# A minibinder for pseudouridine synthase B, swap by swap

The starting design is a 92-residue helical minibinder for which modelling finds no reliable placement on its target, ribosomal large subunit pseudouridine synthase B from Salmonella typhimurium. Every structure and binding outcome here comes from prediction, not from measurement.

Target sequence: MSEKLQKVLARAGHGSRREIESIIEAGRVSVDGKIATLGDRVEVTPGLKIRIDGHLISVKESAEQICRVLAYYKPEGELCTRNDPEGRPTVFDRLPKLRGARWIAVGRLDVNTCGLLLFTTDGELANRLMHPSREVEREYAVRVFGQVDESKLRDLSRGVQLEDGPAAFKTIKFSGGEGINQWYNVTLTEGRNREVRRLWEAVGVQVSRLIRVRYGDIPLPKGLPRGGWTELDLAQTNYLRGLVELPPETSSKVAVEKDRRRMKANQIRRAVKRHSQIAGGRRSGGRNNNG

Starting binder sequence: EEDLEDVIEDFQDYPDSEAARRLLDRIRRSRDYSPEALRAAKRETDRLLAAGELDEETADALRRLFDAAERQGDRKELEDVFELLVYMFDSY

Each round makes one or two swaps in the binder and compares the result with the reference, the best design up to that point.

## The first helix and the C-terminal end

Q: In round 1, does D13H+S91N confer improved recognition of the target?

A: No, predicted recognition worsens. Binder position 13 lies in helix 1 and position 91 in the C-terminal tail. Neither design settles into a dependable pose, so contacts cannot explain the decline. The starting design remains the reference.

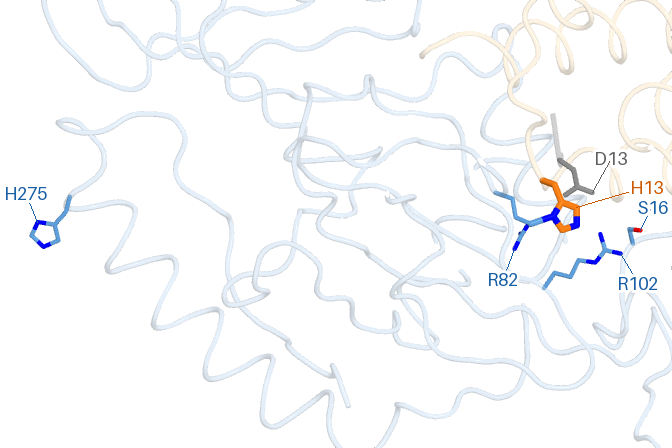
The D13H swap, with the old side chain in gray, the new one in orange and target residues S16, R82, R102 and H275 in blue. Only one of the repeated predictions is pictured each time, with dashes for its possible hydrogen bonds; some don't hold up in repeat predictions, and the text doesn't count them.

Q: In round 2, is complex formation favoured or disfavoured by E83I+D90S?

A: Strongly favoured, in the prediction. The binder now takes up a defined position, with I83 in helix 5 resting against target H131 and P132, and S90 in the tail against target N193. Isoleucine plausibly suits the histidine and proline rings better than a charged glutamate, while serine may be easier than aspartate to tuck against a loop. Neither swap can claim the gain alone, and both enter the new reference.

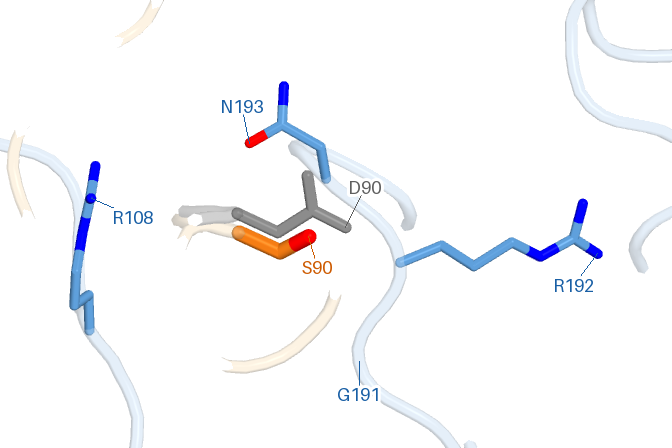
The D90S swap beside target R108, G191, R192 and N193.

## Helices 4 and 1, and the tail

Q: In round 3, does the binder attach to the target better after E56V?

A: No, it is predicted to attach about as before. Binder E56 in helix 4 forms a salt bridge with target R18, whereas valine simply leans on that arginine. The charge pair appears dispensable, perhaps because nonpolar contact makes up for it. The reference keeps E56.

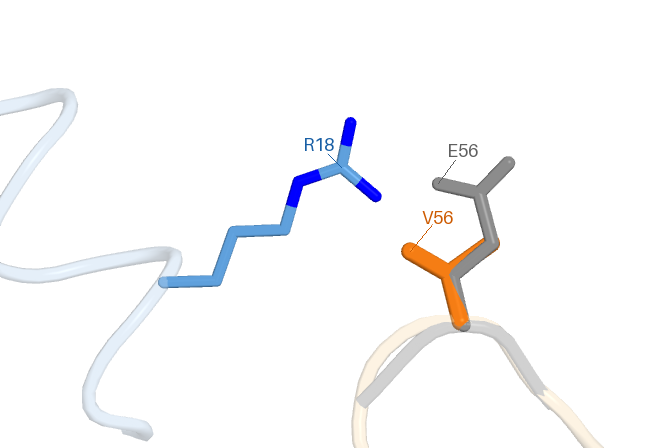
The E56V swap beside target R18.

Q: In round 4, does E5S+S91A reduce the binder's affinity for the target?

A: No, predicted affinity increases. Position 5 in helix 1 has no lasting target contact as either residue. In the tail, alanine gives up serine's hydrogen bond to the backbone of target D110 and nestles against that residue instead, retaining contact with target R108 and its own backbone bonds to target N193 and R194. Elsewhere, binder P15 meets target T81, and binder Y14 loses a hydrogen bond to target S16. These exchanges do not reveal which swap helps. Both are carried forward.

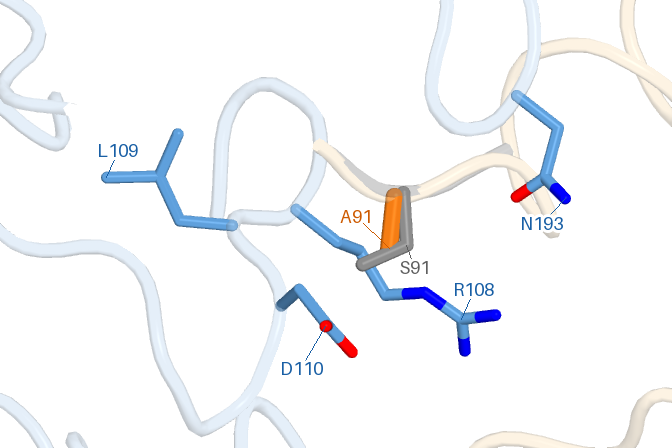
The S91A swap among target R108, L109, D110 and N193.

## Around target R108 and K7

Q: In round 5, does D16H+Y92K improve recognition of the target?

A: No, modelled recognition worsens greatly, and the binder no longer has a trustworthy placement. In the reference, binder D16, in the loop after helix 1, forms a salt bridge with target R108. The terminal Y92 bonds through its backbone to target R108, D110 and T113, lies against target Y140, G191 and V196, and hydrogen-bonds to Y140 and the backbone of target E190. Removing an acid and adding a lysine probably suits this arginine-rich region poorly, though the two effects cannot be separated. Both swaps are dropped.

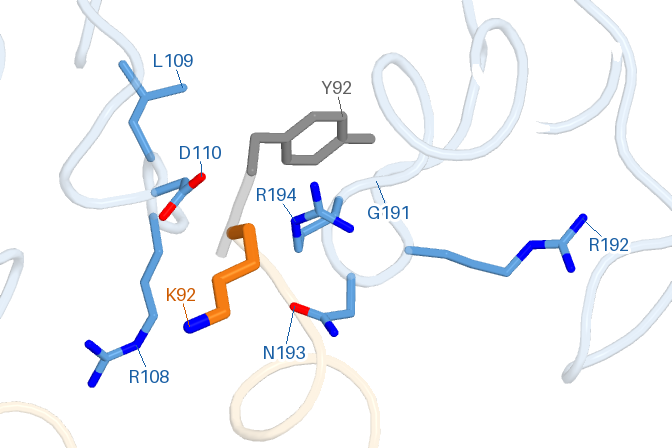
The Y92K swap with target R108, L109, D110, G191, R192, N193 and R194.

Q: In round 6, does M88H favour or disfavour complex formation?

A: Formation is predicted to be heavily disfavoured. Binder M88 in helix 5 sits against target M130, and its backbone bonds to target R108. Histidine retains both interactions and adds a hydrogen bond to target N127, but binder D80 loses its hold on target H131, and binder P15 leaves target T81. A flexible, nonpolar methionine likely fits here in a way that a rigid, polar ring cannot, even with an extra hydrogen bond. M88 stays.

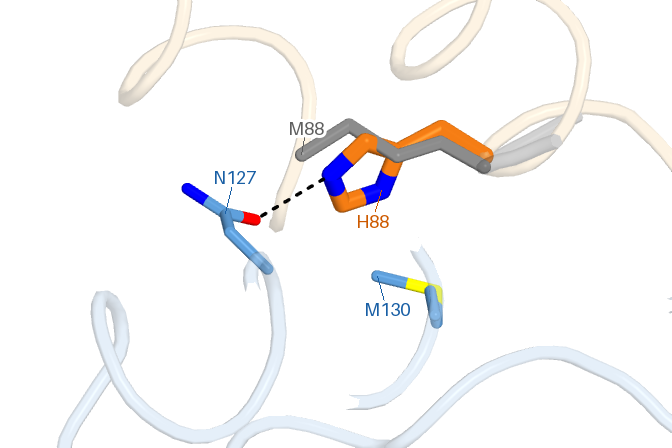
The M88H swap next to target N127 and M130.

Q: In round 7, would you say the binder attaches better after E9R+D16A?

A: No, it is expected to attach less well. Binder E9 in helix 1 has a salt bridge to target K7 and a backbone hydrogen bond to target R102. Arginine loses both and brings a positive charge close to K7. Alanine at binder position 16 still touches target R108 but cannot pair with its charge. Poorer charge matching is the likely cause, with each swap's share unknown. Neither is kept.

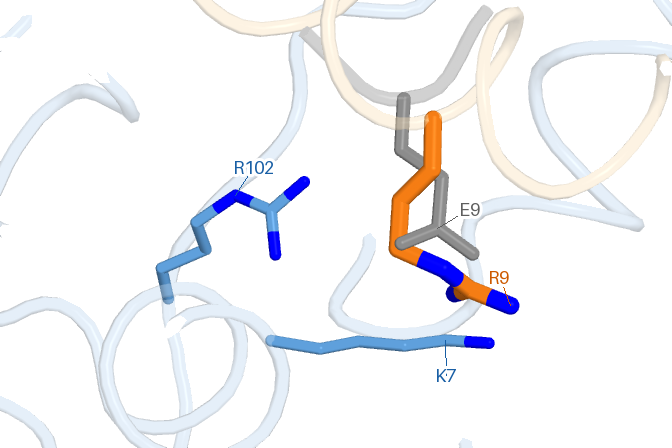
The E9R swap near target K7 and R102.

Q: In round 8, does Y92E lower affinity for the target?

A: No, computed affinity rises. The binder's last residue keeps its backbone bonds to target R108, D110 and T113 and its contact with target Y140 and V196. It trades tyrosine's hydrogen bonds to target Y140 and E190 for bonds to the backbone of target E195 and V196, and now also lies against target R194 and E195. A target helix begins here, and the free backbone NH groups at a helix's start welcome a carboxylate, which may explain the gain. E92 joins the reference.

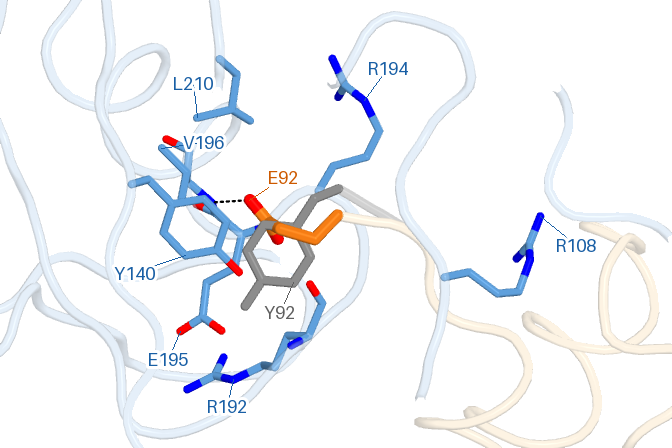
The Y92E swap among target R108, Y140, R192, R194, E195, V196 and L210.

Q: In round 9, does P15F+A91S confer better recognition of the target?

A: No; predicted recognition is essentially unaffected. Binder P15, in the loop after helix 1, rests on target R108 and bonds to it through the backbone, while phenylalanine only grazes it. Serine at binder position 91 recovers the hydrogen bond to the backbone of target D110 but loses alanine's close fit against R108 and D110. Its backbone bonds to target N193 and R194 persist. Either both swaps are tolerated or their effects cancel, and the reference is unchanged.

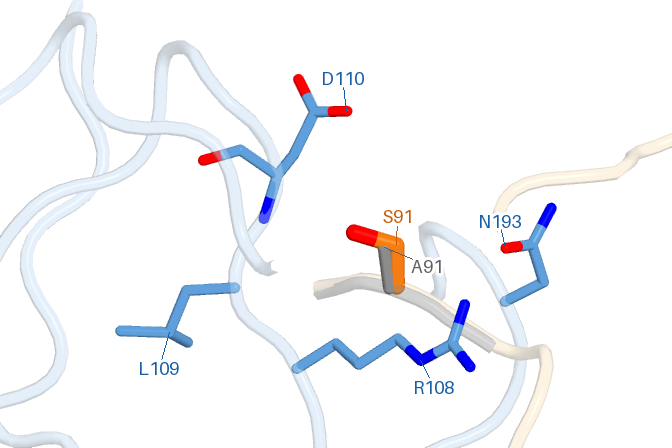
The A91S swap with target R108, L109, D110 and N193.

## Helix 5 and the surface around target H131

Q: In round 10, is complex formation favoured or disfavoured by D10E+I83Y?

A: Disfavoured, according to the model. Glutamate at position 10 in helix 1 preserves aspartate's salt bridge with target R17, and tyrosine at position 83 meets target H131 and P132 as isoleucine does. The contacts therefore leave the decline unexplained, although the larger side chains may fit less comfortably. The pair is discarded.

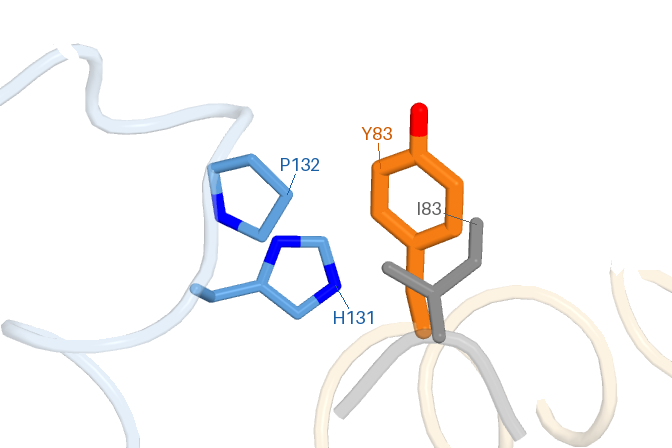
The I83Y swap beside target H131 and P132.

Q: In round 11, does L84Y leave the binder better attached than before?

A: No, it is predicted to attach far less well. Binder L84 in helix 5 lies against target N127. Tyrosine keeps that contact, adds a hydrogen bond to N127 and reaches target M130 and H131. No lost contact accounts for the result, but a bulky ring with a polar tip may crowd the place where the helix seats. More contacts need not mean a better fit, and L84 is retained.

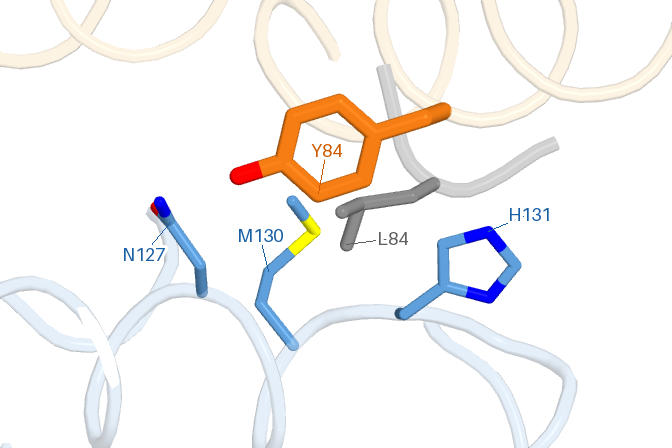
The L84Y swap with target N127, M130 and H131.

## The patch around target R17 and R18

Q: In round 12, does E57D reduce the binder's affinity?

A: No, modelled affinity seems steady. Either acid at this helix 4 position hydrogen-bonds to target S16, touches target R18 and sits near the like charge of target E19. The shorter aspartate adds a salt bridge to R18, but binder D16 loses its bridge to target R108, and binder E92 loses a backbone bond to target D110. The local gain may be offset by these distant losses. The reference keeps E57.

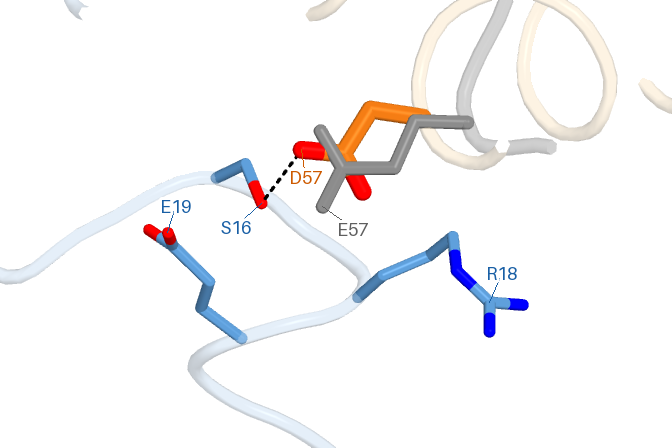
The E57D swap near target S16, R18 and E19.

Q: In round 13, is recognition of the target improved by D10L+R29K?

A: No; computed recognition stays about level. Leucine at binder position 10 remains against target R17 without the salt bridge. In helix 2, R29 only brushes target E163, whereas lysine settles against target D164. New salt bridges from binder E9 to target R17 and from binder D6 to target K4 suggest that neighbouring acids can cover for the missing one. Neither swap is adopted.

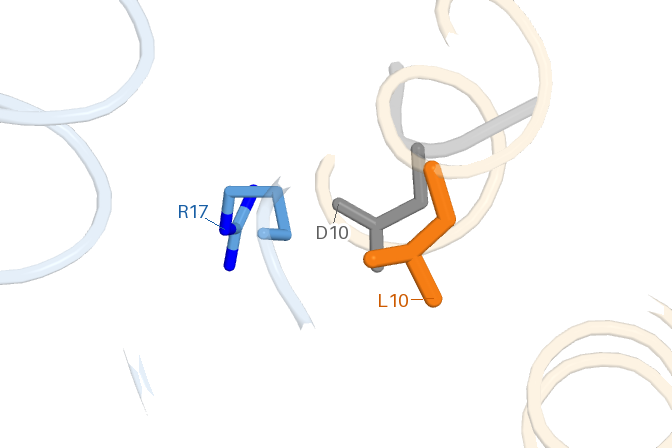
The D10L swap beside target R17.

## The binder's loops and ends

Q: In round 14, does Y14N+P15D favour or disfavour the complex?

A: Neither; predicted formation is much the same. In the loop after helix 1, Y14 hydrogen-bonds to target S16 and P15 engages target R108. After the swaps, binder N14 supplies the backbone bond to R108, while binder D15 hydrogen-bonds to target T81 and the backbone of target R82 and N83. Binder F89 and A91 lose their contacts with R108. The loop seems to have an alternative arrangement of similar worth, and the reference stands.

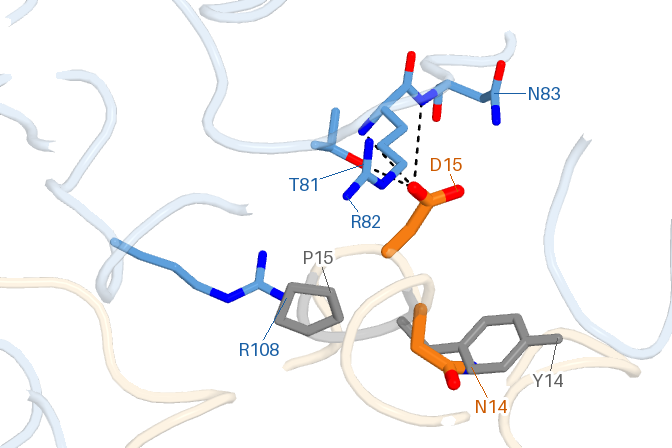
The Y14N+P15D swaps, with the old binder laid onto the new pose, beside target T81, R82, N83 and R108.

Q: In round 15, does the binder attach better after S90D+A91P?

A: No, its modelled attachment is much poorer. In the tail, aspartate still touches target N193 but lacks serine's hydrogen bond to that residue's backbone. Proline preserves alanine's contacts. Further losses include the hydrogen bond from binder Y87 to target E190 and the contact of binder R21 with N193. Aspartate may be costly to bury, which would fit its presence in the unplaced starting design, or proline may strain the tail. Both swaps are rejected.

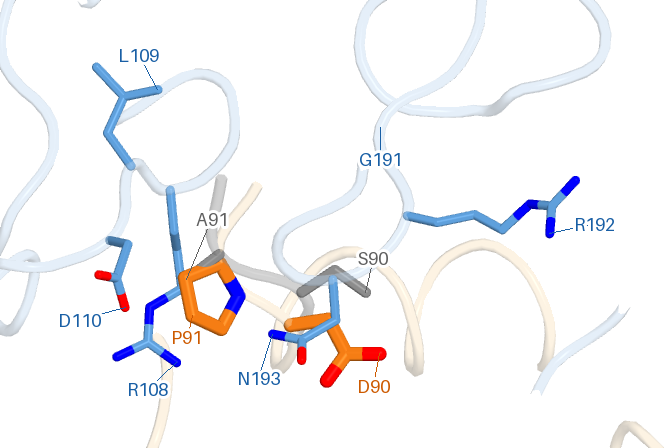
The S90D+A91P swaps among target R108, L109, D110, G191, R192 and N193.

Q: In round 16, does E2R+I83H reduce affinity for the target?

A: Yes, predicted affinity decreases. Near the binder's N-terminus, E2 forms a salt bridge with target R17, while arginine finds no stable partner. In helix 5, histidine at position 83 retains contact with target P132 but loses target H131. Either loss could matter, although both pairs that replace I83 fare worse, hinting that isoleucine suits this spot. The reference is retained.

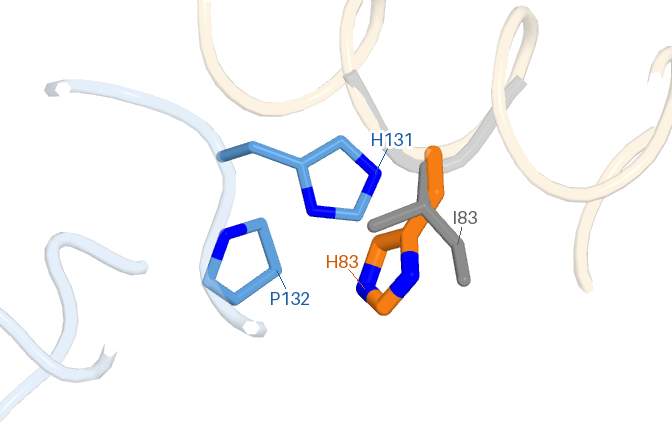
The I83H swap next to target H131 and P132.

Q: In round 17, does P15D+D16A confer improved recognition?

A: No; recognition is predicted to be about unchanged. In the loop after helix 1, aspartate at position 15 exchanges proline's contacts with target R108 for contact with target T81 and a bond to the backbone of target R82. Binder A16 touches R108 without a salt bridge, and binder Y14 takes over the backbone bond to it. This tolerance points toward E9R as the trouble in round 7, though the new acid here may compensate for D16. The pair is not kept.

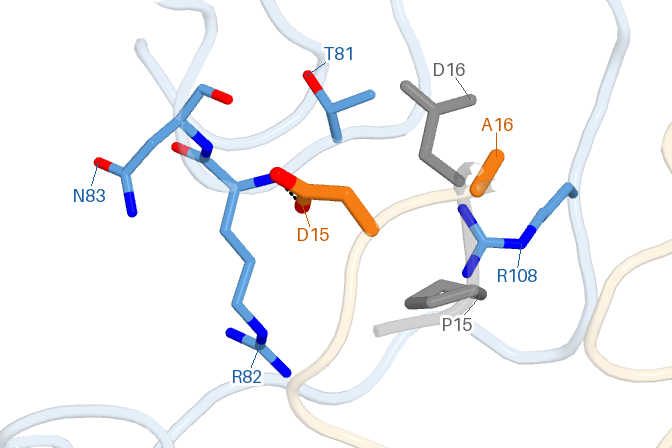
The P15D+D16A swaps, with the old binder laid onto the new pose, near target T81, R82, N83 and R108.

## The interface as a whole

The best design is the one from round 8, carrying E5S+E83I+D90S+S91A+Y92E. It has a confidently modelled interface and is predicted to bind far better than the start.

Final binder sequence: EEDLSDVIEDFQDYPDSEAARRLLDRIRRSRDYSPEALRAAKRETDRLLAAGELDEETADALRRLFDAAERQGDRKELEDVFILLVYMFSAE

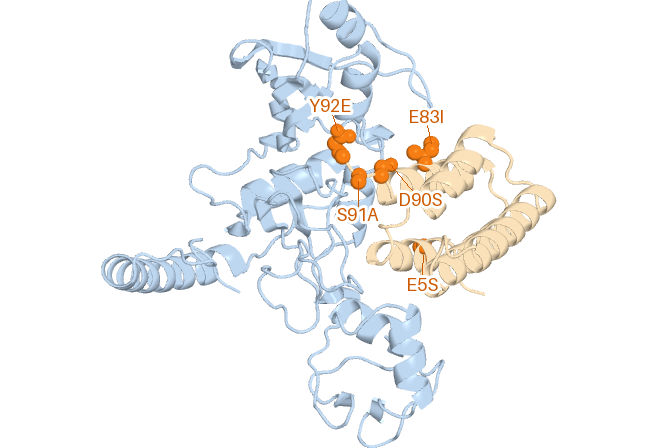
The whole final complex, with the target in pale blue, the binder in pale orange and side chains that differ from the start as orange spheres.

The predictions favour a binder anchored by helix 5 and its tail. Against target N127, M130, H131 and P132, they prefer nonpolar, non-aromatic side chains: L84 and M88, each supported by a single swap, and probably I83. Polar rings fare poorly there even when they add hydrogen bonds. In the tail, they favour small uncharged residues, serine at 90 and alanine or perhaps serine at 91, followed by a glutamate at 92 that reaches the backbone of target E195 and V196.

Along the target's basic surface, the predictions favour acids, with binder E2 facing target R17 and binder E9 facing target K7, though both were changed only in pairs. Binder positions 10, 14 to 16, 29, 56 and 57 appear more forgiving. The changes they argue against are positive charge at binder positions 2, 9 or 92, bulky or polar rings on the contact face of helix 5, and aspartate with proline at positions 90 and 91.